# Nanobody variants against Enterococcus italicus Csm2

The target was the CRISPR system Cms protein Csm2 from Enterococcus italicus.

Target sequence: MELAKTKTGEMIDLNFARKVVEENKRVKDNRGRQEIVLFNGLTTSKLRNLLELINHVYTKVYNSDDTTLSEDVRDELEYLKVKFAYESGREPAVRTFIEKTYVDKLVDVVLKKNTKKIFLDYCKYFEALVAYAKFYRMGD

Starting nanobody: ELQLVESGGGLVQAGGSLTVSCAASGFTLSSYSVGWSRQAPGKERELVAGIILRIGAIYADTVKGRFTISRDNAKNTLYLQMNSLKPEDTAMYYCARGERRGFFISFDNYWGQGTQVTVSG

Computed backbone of the complex, before any changes:
Amino acid sequence: MELAKTKTGEMIDLNFARKVVEENKRVKDNRGRQEIVLFNGLTTSKLRNLLELINHVYTKVYNSDDTTLSEDVRDELEYLKVKFAYESGREPAVRTFIEKTYVDKLVDVVLKKNTKKIFLDYCKYFEALVAYAKFYRMGD
Amino acid sequence: ELQLVESGGGLVQAGGSLTVSCAASGFTLSSYSVGWSRQAPGKERELVAGIILRIGAIYADTVKGRFTISRDNAKNTLYLQMNSLKPEDTAMYYCARGERRGFFISFDNYWGQGTQVTVSG
């Protein structure tokens, strides 16, 4: 998996997905109770609209025999970028998640390279982020 | 017809080791994400370890470095090797099959009856 590098030159791969989730785990005092918080309060519910859109695009691409992305898929990926911006403005936890994981900027990499393989690698990266978050106590 | 049967639980002293097993029937274990969860009395069930398809083994922070998840595809059996056990590891341990919920995996819908692990001392 070779999606891109961070601003500091780190490869964005499955190991990076683990590290960025671990680095964004905090213990927070909530009225005397110690709670584990990821990405400033991220939950599956807060990501729901983004996950649904990505899953829709994933299903189209996974079932295709083409090695490149169709015009329809590319249009949906452009719309996904709009959704990232919208959700970032609405939910601080989603903003933190997007900023730390590069999931919005990686869509530009997918669009530029325009291959099924790079899109599926992007999805695998995103799936890994959610998996690590769940095992590190991301709430519903 | 789907069954997950946990075994191998028991009483063990702090610092000790134990392996719990999960025999799966009604489905092929290697075709699914699978994992272990646990529930202590009065607490919510928590994910402990998983083998996630296309990603590999993932562990909760509280057990990382001490627990190892594995599977034997020929026996259709999932294992959890638990080392350096602590009293806070005391719980009912459940084998779980992942259900794909679109883009991510849920472990909330398919689990067995559990096997009790009690760590004294």

All structures were computed, and the binding outcomes were predicted from them rather than measured.

## CDR1 and the CDR3 contacts

V34M changed a CDR1 valine that had no stable contact with the target. Predicted affinity stayed about level with the starting design, which remained the baseline. Met34 made no stable contact either, which probably explained the small effect.

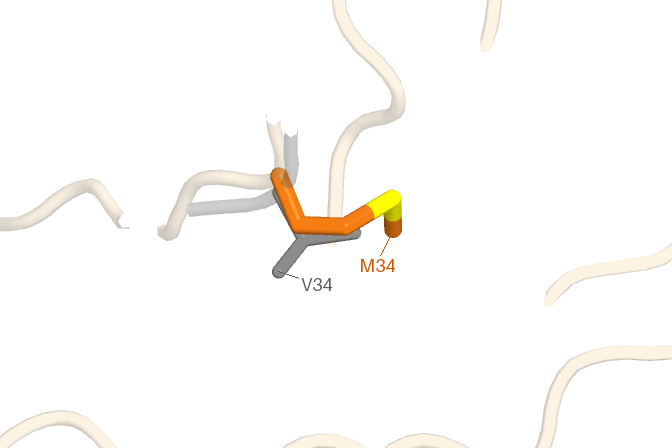
V34M, with the old side chain gray and the new one orange; target residues, blue in close-ups, are too distant to appear here. Each close-up shows one of several predicted models, with close polar atoms joined by dashes; the description keeps to bonds found in a majority of the models.

F103L and E104F's counterpart, F104E, changed neighbouring CDR3 residues. Phe103 had rested against target Ile54, Cys123, Phe126 and Glu127, and Phe104 against Thr44, Leu51 and Val130. Binding rose, per the model, and this mutant became the baseline. Leu103 sat among target Leu51, Ile54, Tyr58 and Cys123, keeping a backbone hydrogen bond to Asn55, while Glu104 formed salt bridges with target Arg48 and Lys134. Either hydrophobic fit or charge pairing could have supplied the gain.

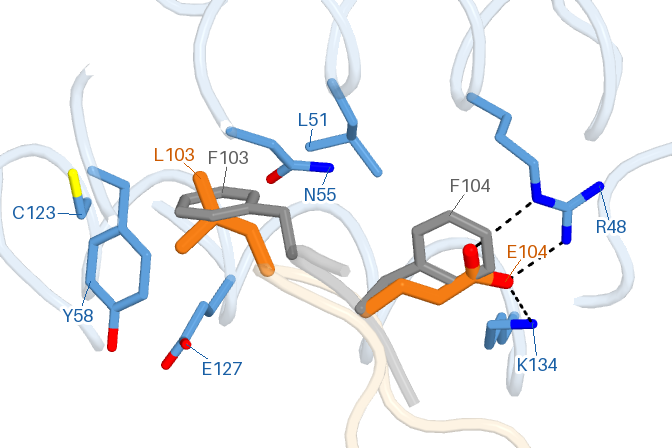
F103L and F104E with target Arg48, Leu51, Tyr58, Cys123 and Lys134.

R100H and E104F replaced the salt-bridge partners of target Glu127 and of target Arg48 and Lys134, respectively. The model showed roughly steady binding, and neither mutation was kept. His100 only grazed Glu127, and Phe104 returned to target Thr44, Leu51 and Val130. New salt bridges from framework Glu44 to target Arg33 and Arg137 may have offset the losses.

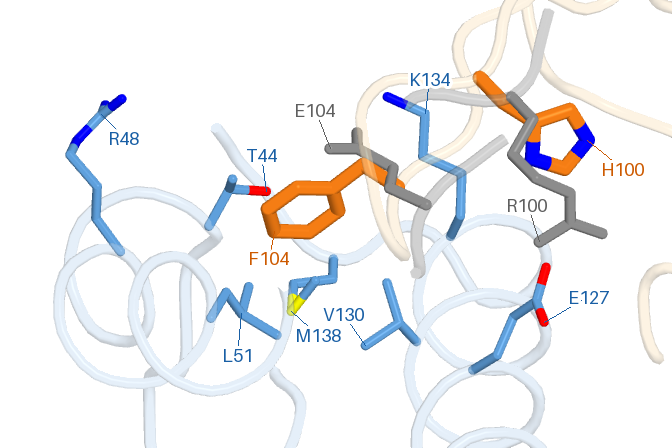
R100H and E104F with target Arg48, Leu51, Glu127 and Lys134.

## CDR2 and CDR3 along the target helices

R54E and I58L altered CDR2, where Arg54 had leaned on target Lys124 and Ile58 on target Ala131, Tyr132 and Phe135. With both introduced, binding was predicted to stay about the same, so the baseline stood. The nanobody shifted, leaving Glu54 scarcely touching Lys124 and Leu58 against target Arg18, Tyr132 and Phe135. New framework contacts with target Met138 may have compensated for those lost.

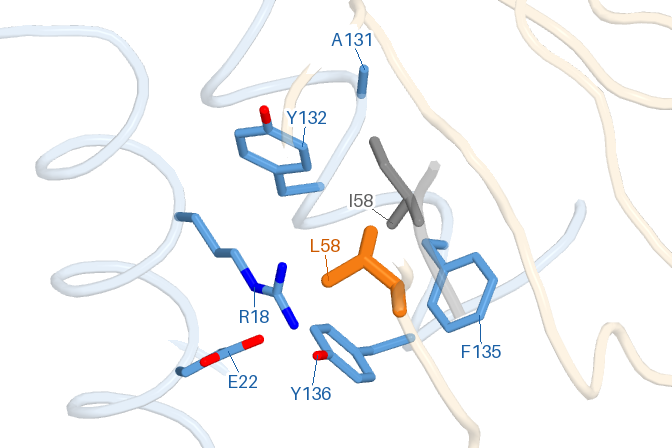
I58L with target Arg18, Ala131, Tyr132 and Phe135.

L103G and E104F changed the leucine lying among target Leu51, Ile54, Tyr58 and Cys123 and the glutamate paired with target Arg48 and Lys134. The pair was predicted to strongly disfavor complex formation and was dropped. No reliable placement of the nanobody emerged. Since Phe104 had been tolerated earlier, losing the leucine side chain was the likelier cause, though it was not tested alone.

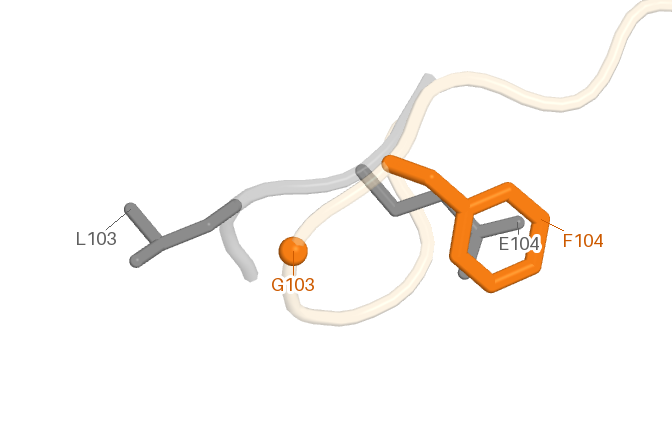
L103G and E104F, with the old binder laid onto the new pose and no target residue in range.

R54G and E104F replaced the arginine beside target Lys124 and the glutamate bridging target Arg48 and Lys134. This mutant was expected to bind less tightly than the baseline. Gly54 only brushed target Leu14 and Lys124, while Phe104 met target Leu51, Phe126, Glu127 and Val130. The missing salt bridges and reduced CDR2 packing on target Ala131 and Phe135 may both have contributed.

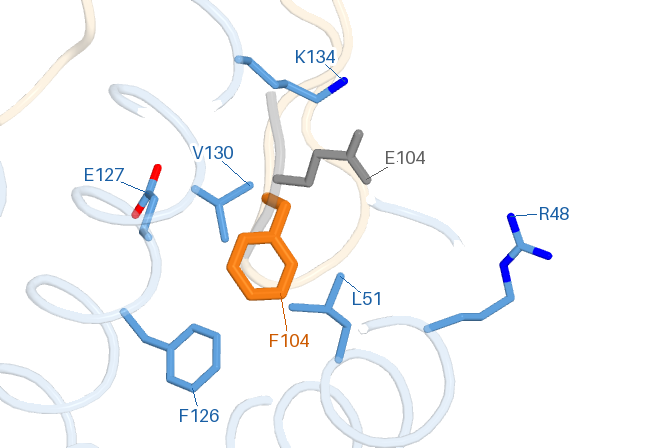
E104F with target Arg48, Leu51, Phe126, Val130 and Lys134.

I58V shortened the side chain touching target Ala131, Tyr132 and Phe135. Computed affinity stayed about level, and Ile58 was retained. Val58 lost Ala131 but held both aromatic residues, suggesting that a smaller beta-branched residue sufficed.

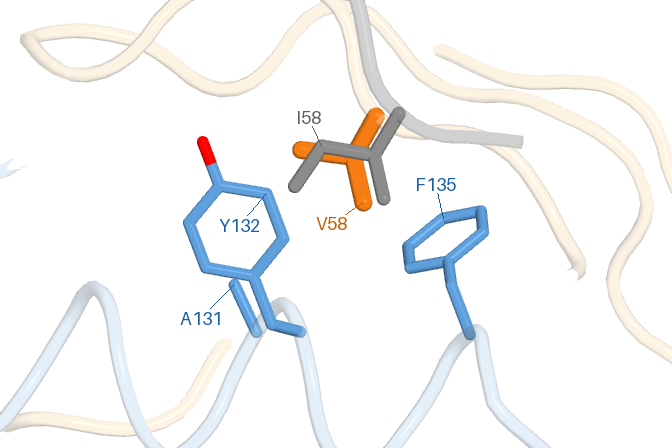
I58V with target Ala131, Tyr132 and Phe135.

G102N and I105W enlarged CDR3 residues that had lightly touched target Asn55 and Lys134, respectively. Modelled binding held roughly steady, and neither was kept. Asn102 hydrogen-bonded to Asn55, and Trp105 to target Glu127 and, through a backbone bond, Lys134. Binder Leu103 lost its own bond to Asn55, however, so gains and losses may have cancelled.

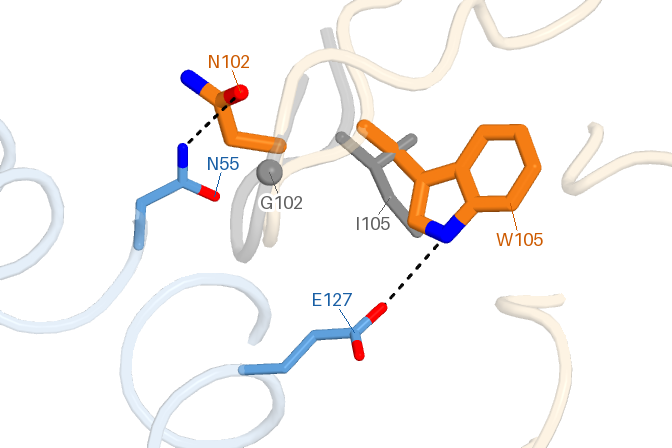
G102N and I105W with target Asn55 and Glu127.

G50M and L103V changed a CDR2 glycine skimming target Phe135 and the leucine contacting target Leu51, Ile54, Tyr58 and Cys123. The model showed looser binding. In a shifted pose, Met50 lay against Phe135 while binder Ile52 lost it, and Val103 reached target Glu127 but no longer Leu51 or Tyr58. Crowding in CDR2 or valine's shorter reach could have been responsible.

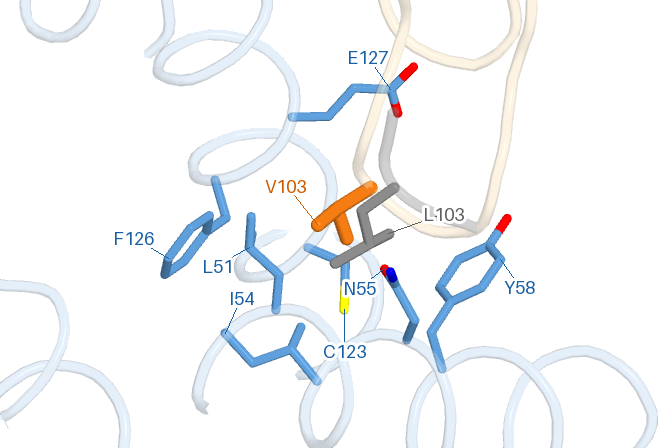
L103V with target Leu51, Ile54, Tyr58, Cys123 and Glu127.

I58W and I105Y put aromatics in place of the isoleucine on target Ala131, Tyr132 and Phe135 and the one grazing target Lys134. With these introduced, binding was predicted to weaken greatly. The complex could not be modelled with confidence. Tryptophan may have been too bulky at position 58, but its effect could not be separated from the tyrosine's.

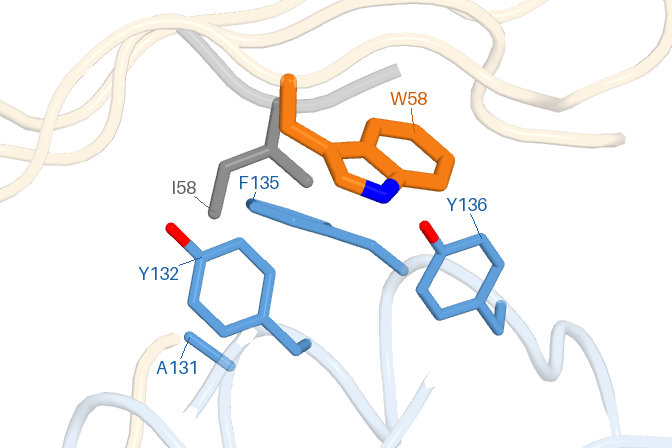
I58W with target Ala131, Tyr132, Phe135 and Tyr136.

R100H and F107W changed the arginine paired with target Glu127 and the phenylalanine against target Phe135. Together they likely disfavored complex formation, according to the model. His100 lost the salt bridge. Trp107 still touched Phe135, but binder Ile52 no longer did, and framework contacts with target Lys134 and Arg137 disappeared. The larger ring may have disturbed its neighbours.

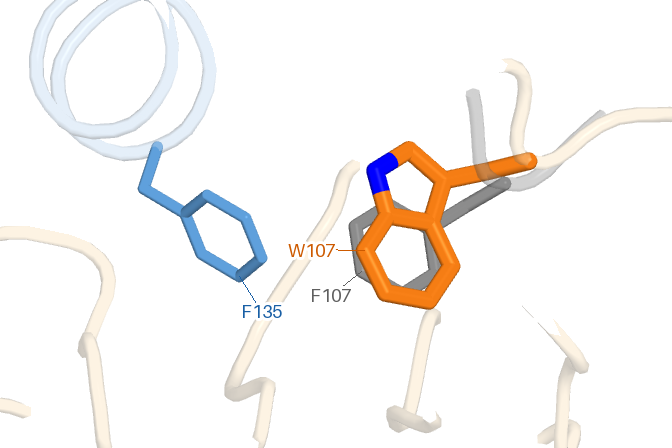
F107W with target Phe135.

R54E, this time alone, reversed the charge resting on target Lys124. The mutant was expected to bind less tightly than the baseline. Glu54 found no lasting partner, the nanobody moved, and contacts with target Lys134, Phe135 and Arg137 were lost. Arginine's long reach may have mattered more than opposing the lysine's charge. The contacts did not explain why R54E had been tolerated alongside I58L.

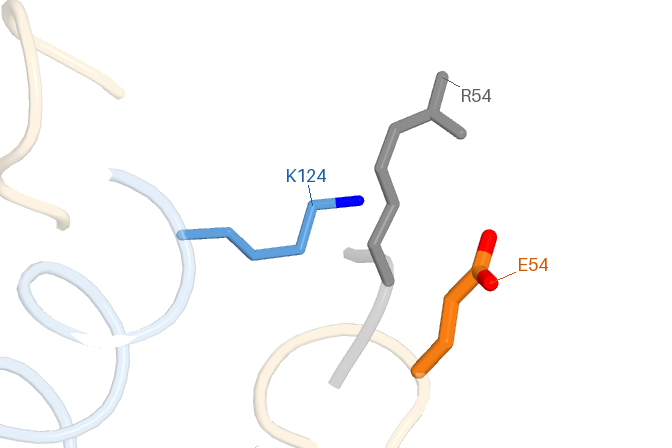
R54E with target Lys124.

## The CDR3 loop and its flank

S106D and N109D placed acids at CDR3 positions with no stable target contact. Predicted affinity rose, and this mutant became the baseline. Neither aspartate made a stable contact, so direct interactions did not explain the gain. Longer-range attraction to basic target residues or an altered loop shape were possibilities.

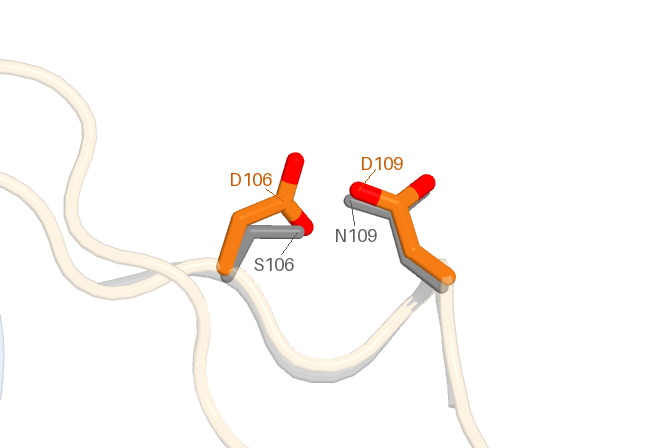
S106D and N109D, with no target residue close enough to draw.

L103F restored the ring where leucine now touched target Leu51, Ile54, Tyr58, Cys123 and Phe126. Binding dropped slightly, per the model. Phe103 kept most of that packing but lost Phe126 and the backbone hydrogen bond to target Asn55, suggesting that leucine fitted a little better.

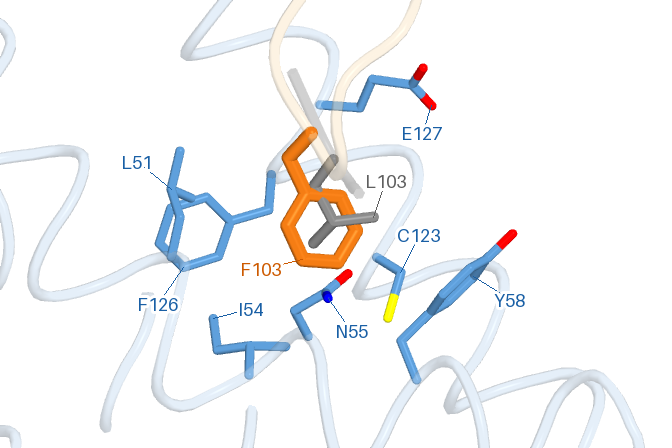
L103F with target Leu51, Ile54, Asn55, Tyr58, Cys123 and Phe126.

E104Y replaced the glutamate that lay on target Val130 and formed salt bridges with Arg48 and Lys134. The model showed looser binding. Tyr104 contacted target Thr44, Arg48, Leu51 and Val130 and hydrogen-bonded to Lys134. In this background, the extra packing apparently did not repay the lost charge pairing.

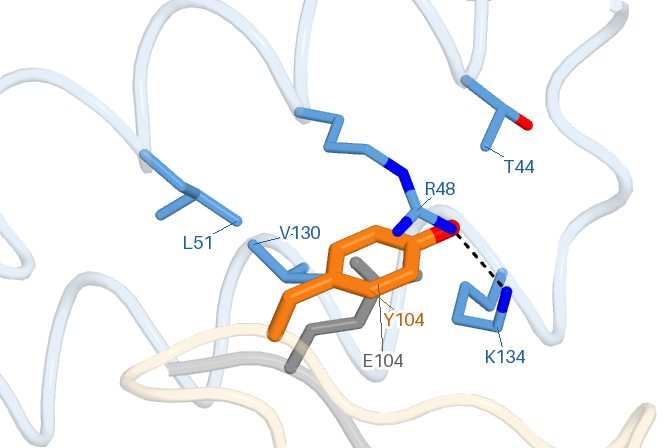
E104Y with target Thr44, Arg48, Leu51, Val130 and Lys134.

## CDR2 at target Ala131 and Phe135

I52F changed a CDR2 isoleucine resting on target Phe135. With it introduced, binding was predicted to improve, and the mutant became the baseline. Phe52 covered target Ala131 as well as Phe135, and binder Arg54 gained a hydrogen bond to target Tyr58. The broader ring probably filled this hydrophobic surface more completely.

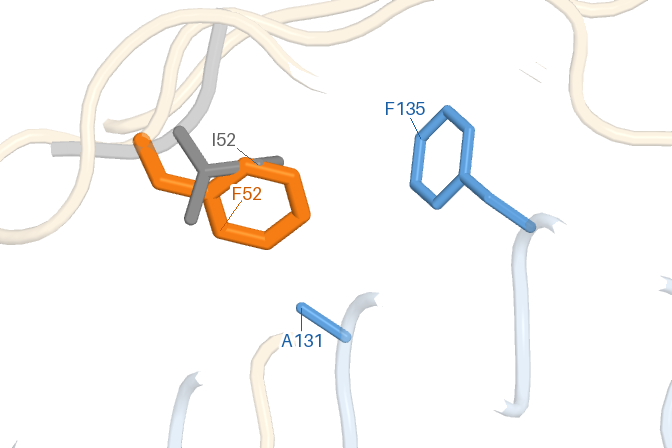
I52F with target Ala131 and Phe135.

I58L moved the branch point of the side chain against target Ala131, Tyr132 and Phe135. It was predicted to strongly disfavor complex formation, so Ile58 stayed. Leu58 kept the same partners, but binder Arg54 lost target Lys124, and binder Leu103 lost target Leu51 and Ile54. Leucine had been tolerated with R54E on an earlier baseline, so the penalty seemed to depend on its surroundings, perhaps including Phe52.

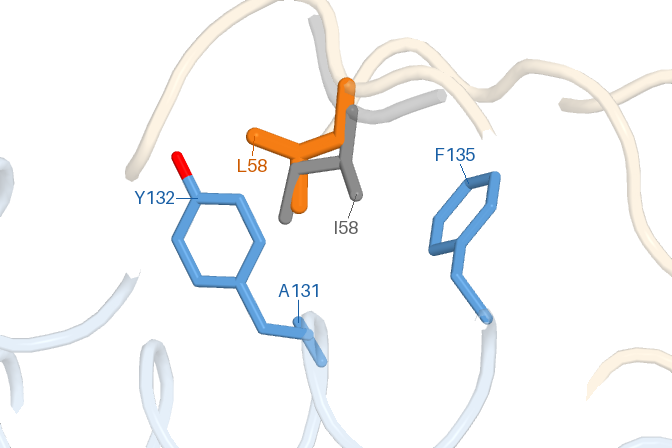
I58L with target Ala131, Tyr132 and Phe135.

## The whole interface

The best design carried I52F, F103L, F104E, S106D and N109D. Its predicted binding was far better than the starting nanobody's, and its interface was modelled with confidence.

Final sequence: ELQLVESGGGLVQAGGSLTVSCAASGFTLSSYSVGWSRQAPGKERELVAGIFLRIGAIYADTVKGRFTISRDNAKNTLYLQMNSLKPEDTAMYYCARGERRGLEIDFDDYWGQGTQVTVSG

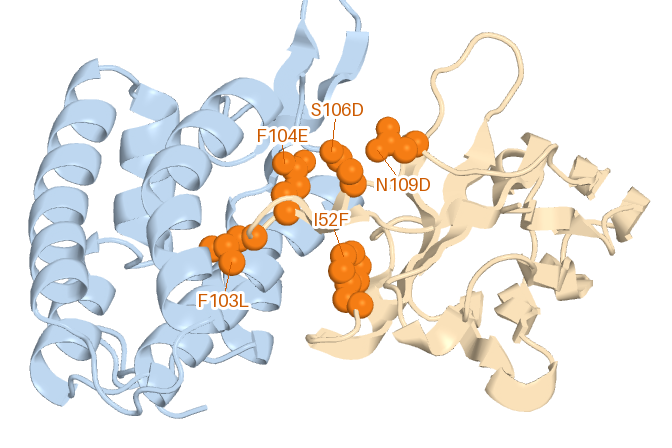
The final complex, with the target pale blue, the binder pale orange and side chains that differ from the start as orange spheres.

The predictions favored a binder that covered two hydrophobic patches. At target Leu51, Ile54, Tyr58, Cys123 and Phe126, they preferred leucine at binder position 103, with phenylalanine close behind. Around target Ala131, Tyr132 and Phe135, they favored binder Phe52 and a beta-branched residue at 58, supported by Leu47 and Phe107.

Among charged positions, they favored binder Glu104 facing target Arg48 and Lys134, Arg54 beside target Lys124, and aspartates at 106 and 109, tested only together. Changes to avoid were tyrosine at 104, glutamate alone at 54, and leucine at 58 in the final background. Glycine or valine at 103, glycine at 54, methionine at 50, tyrosine at 105 and tryptophan at 58 or 107 were also suspect, although each appeared only in a double mutant.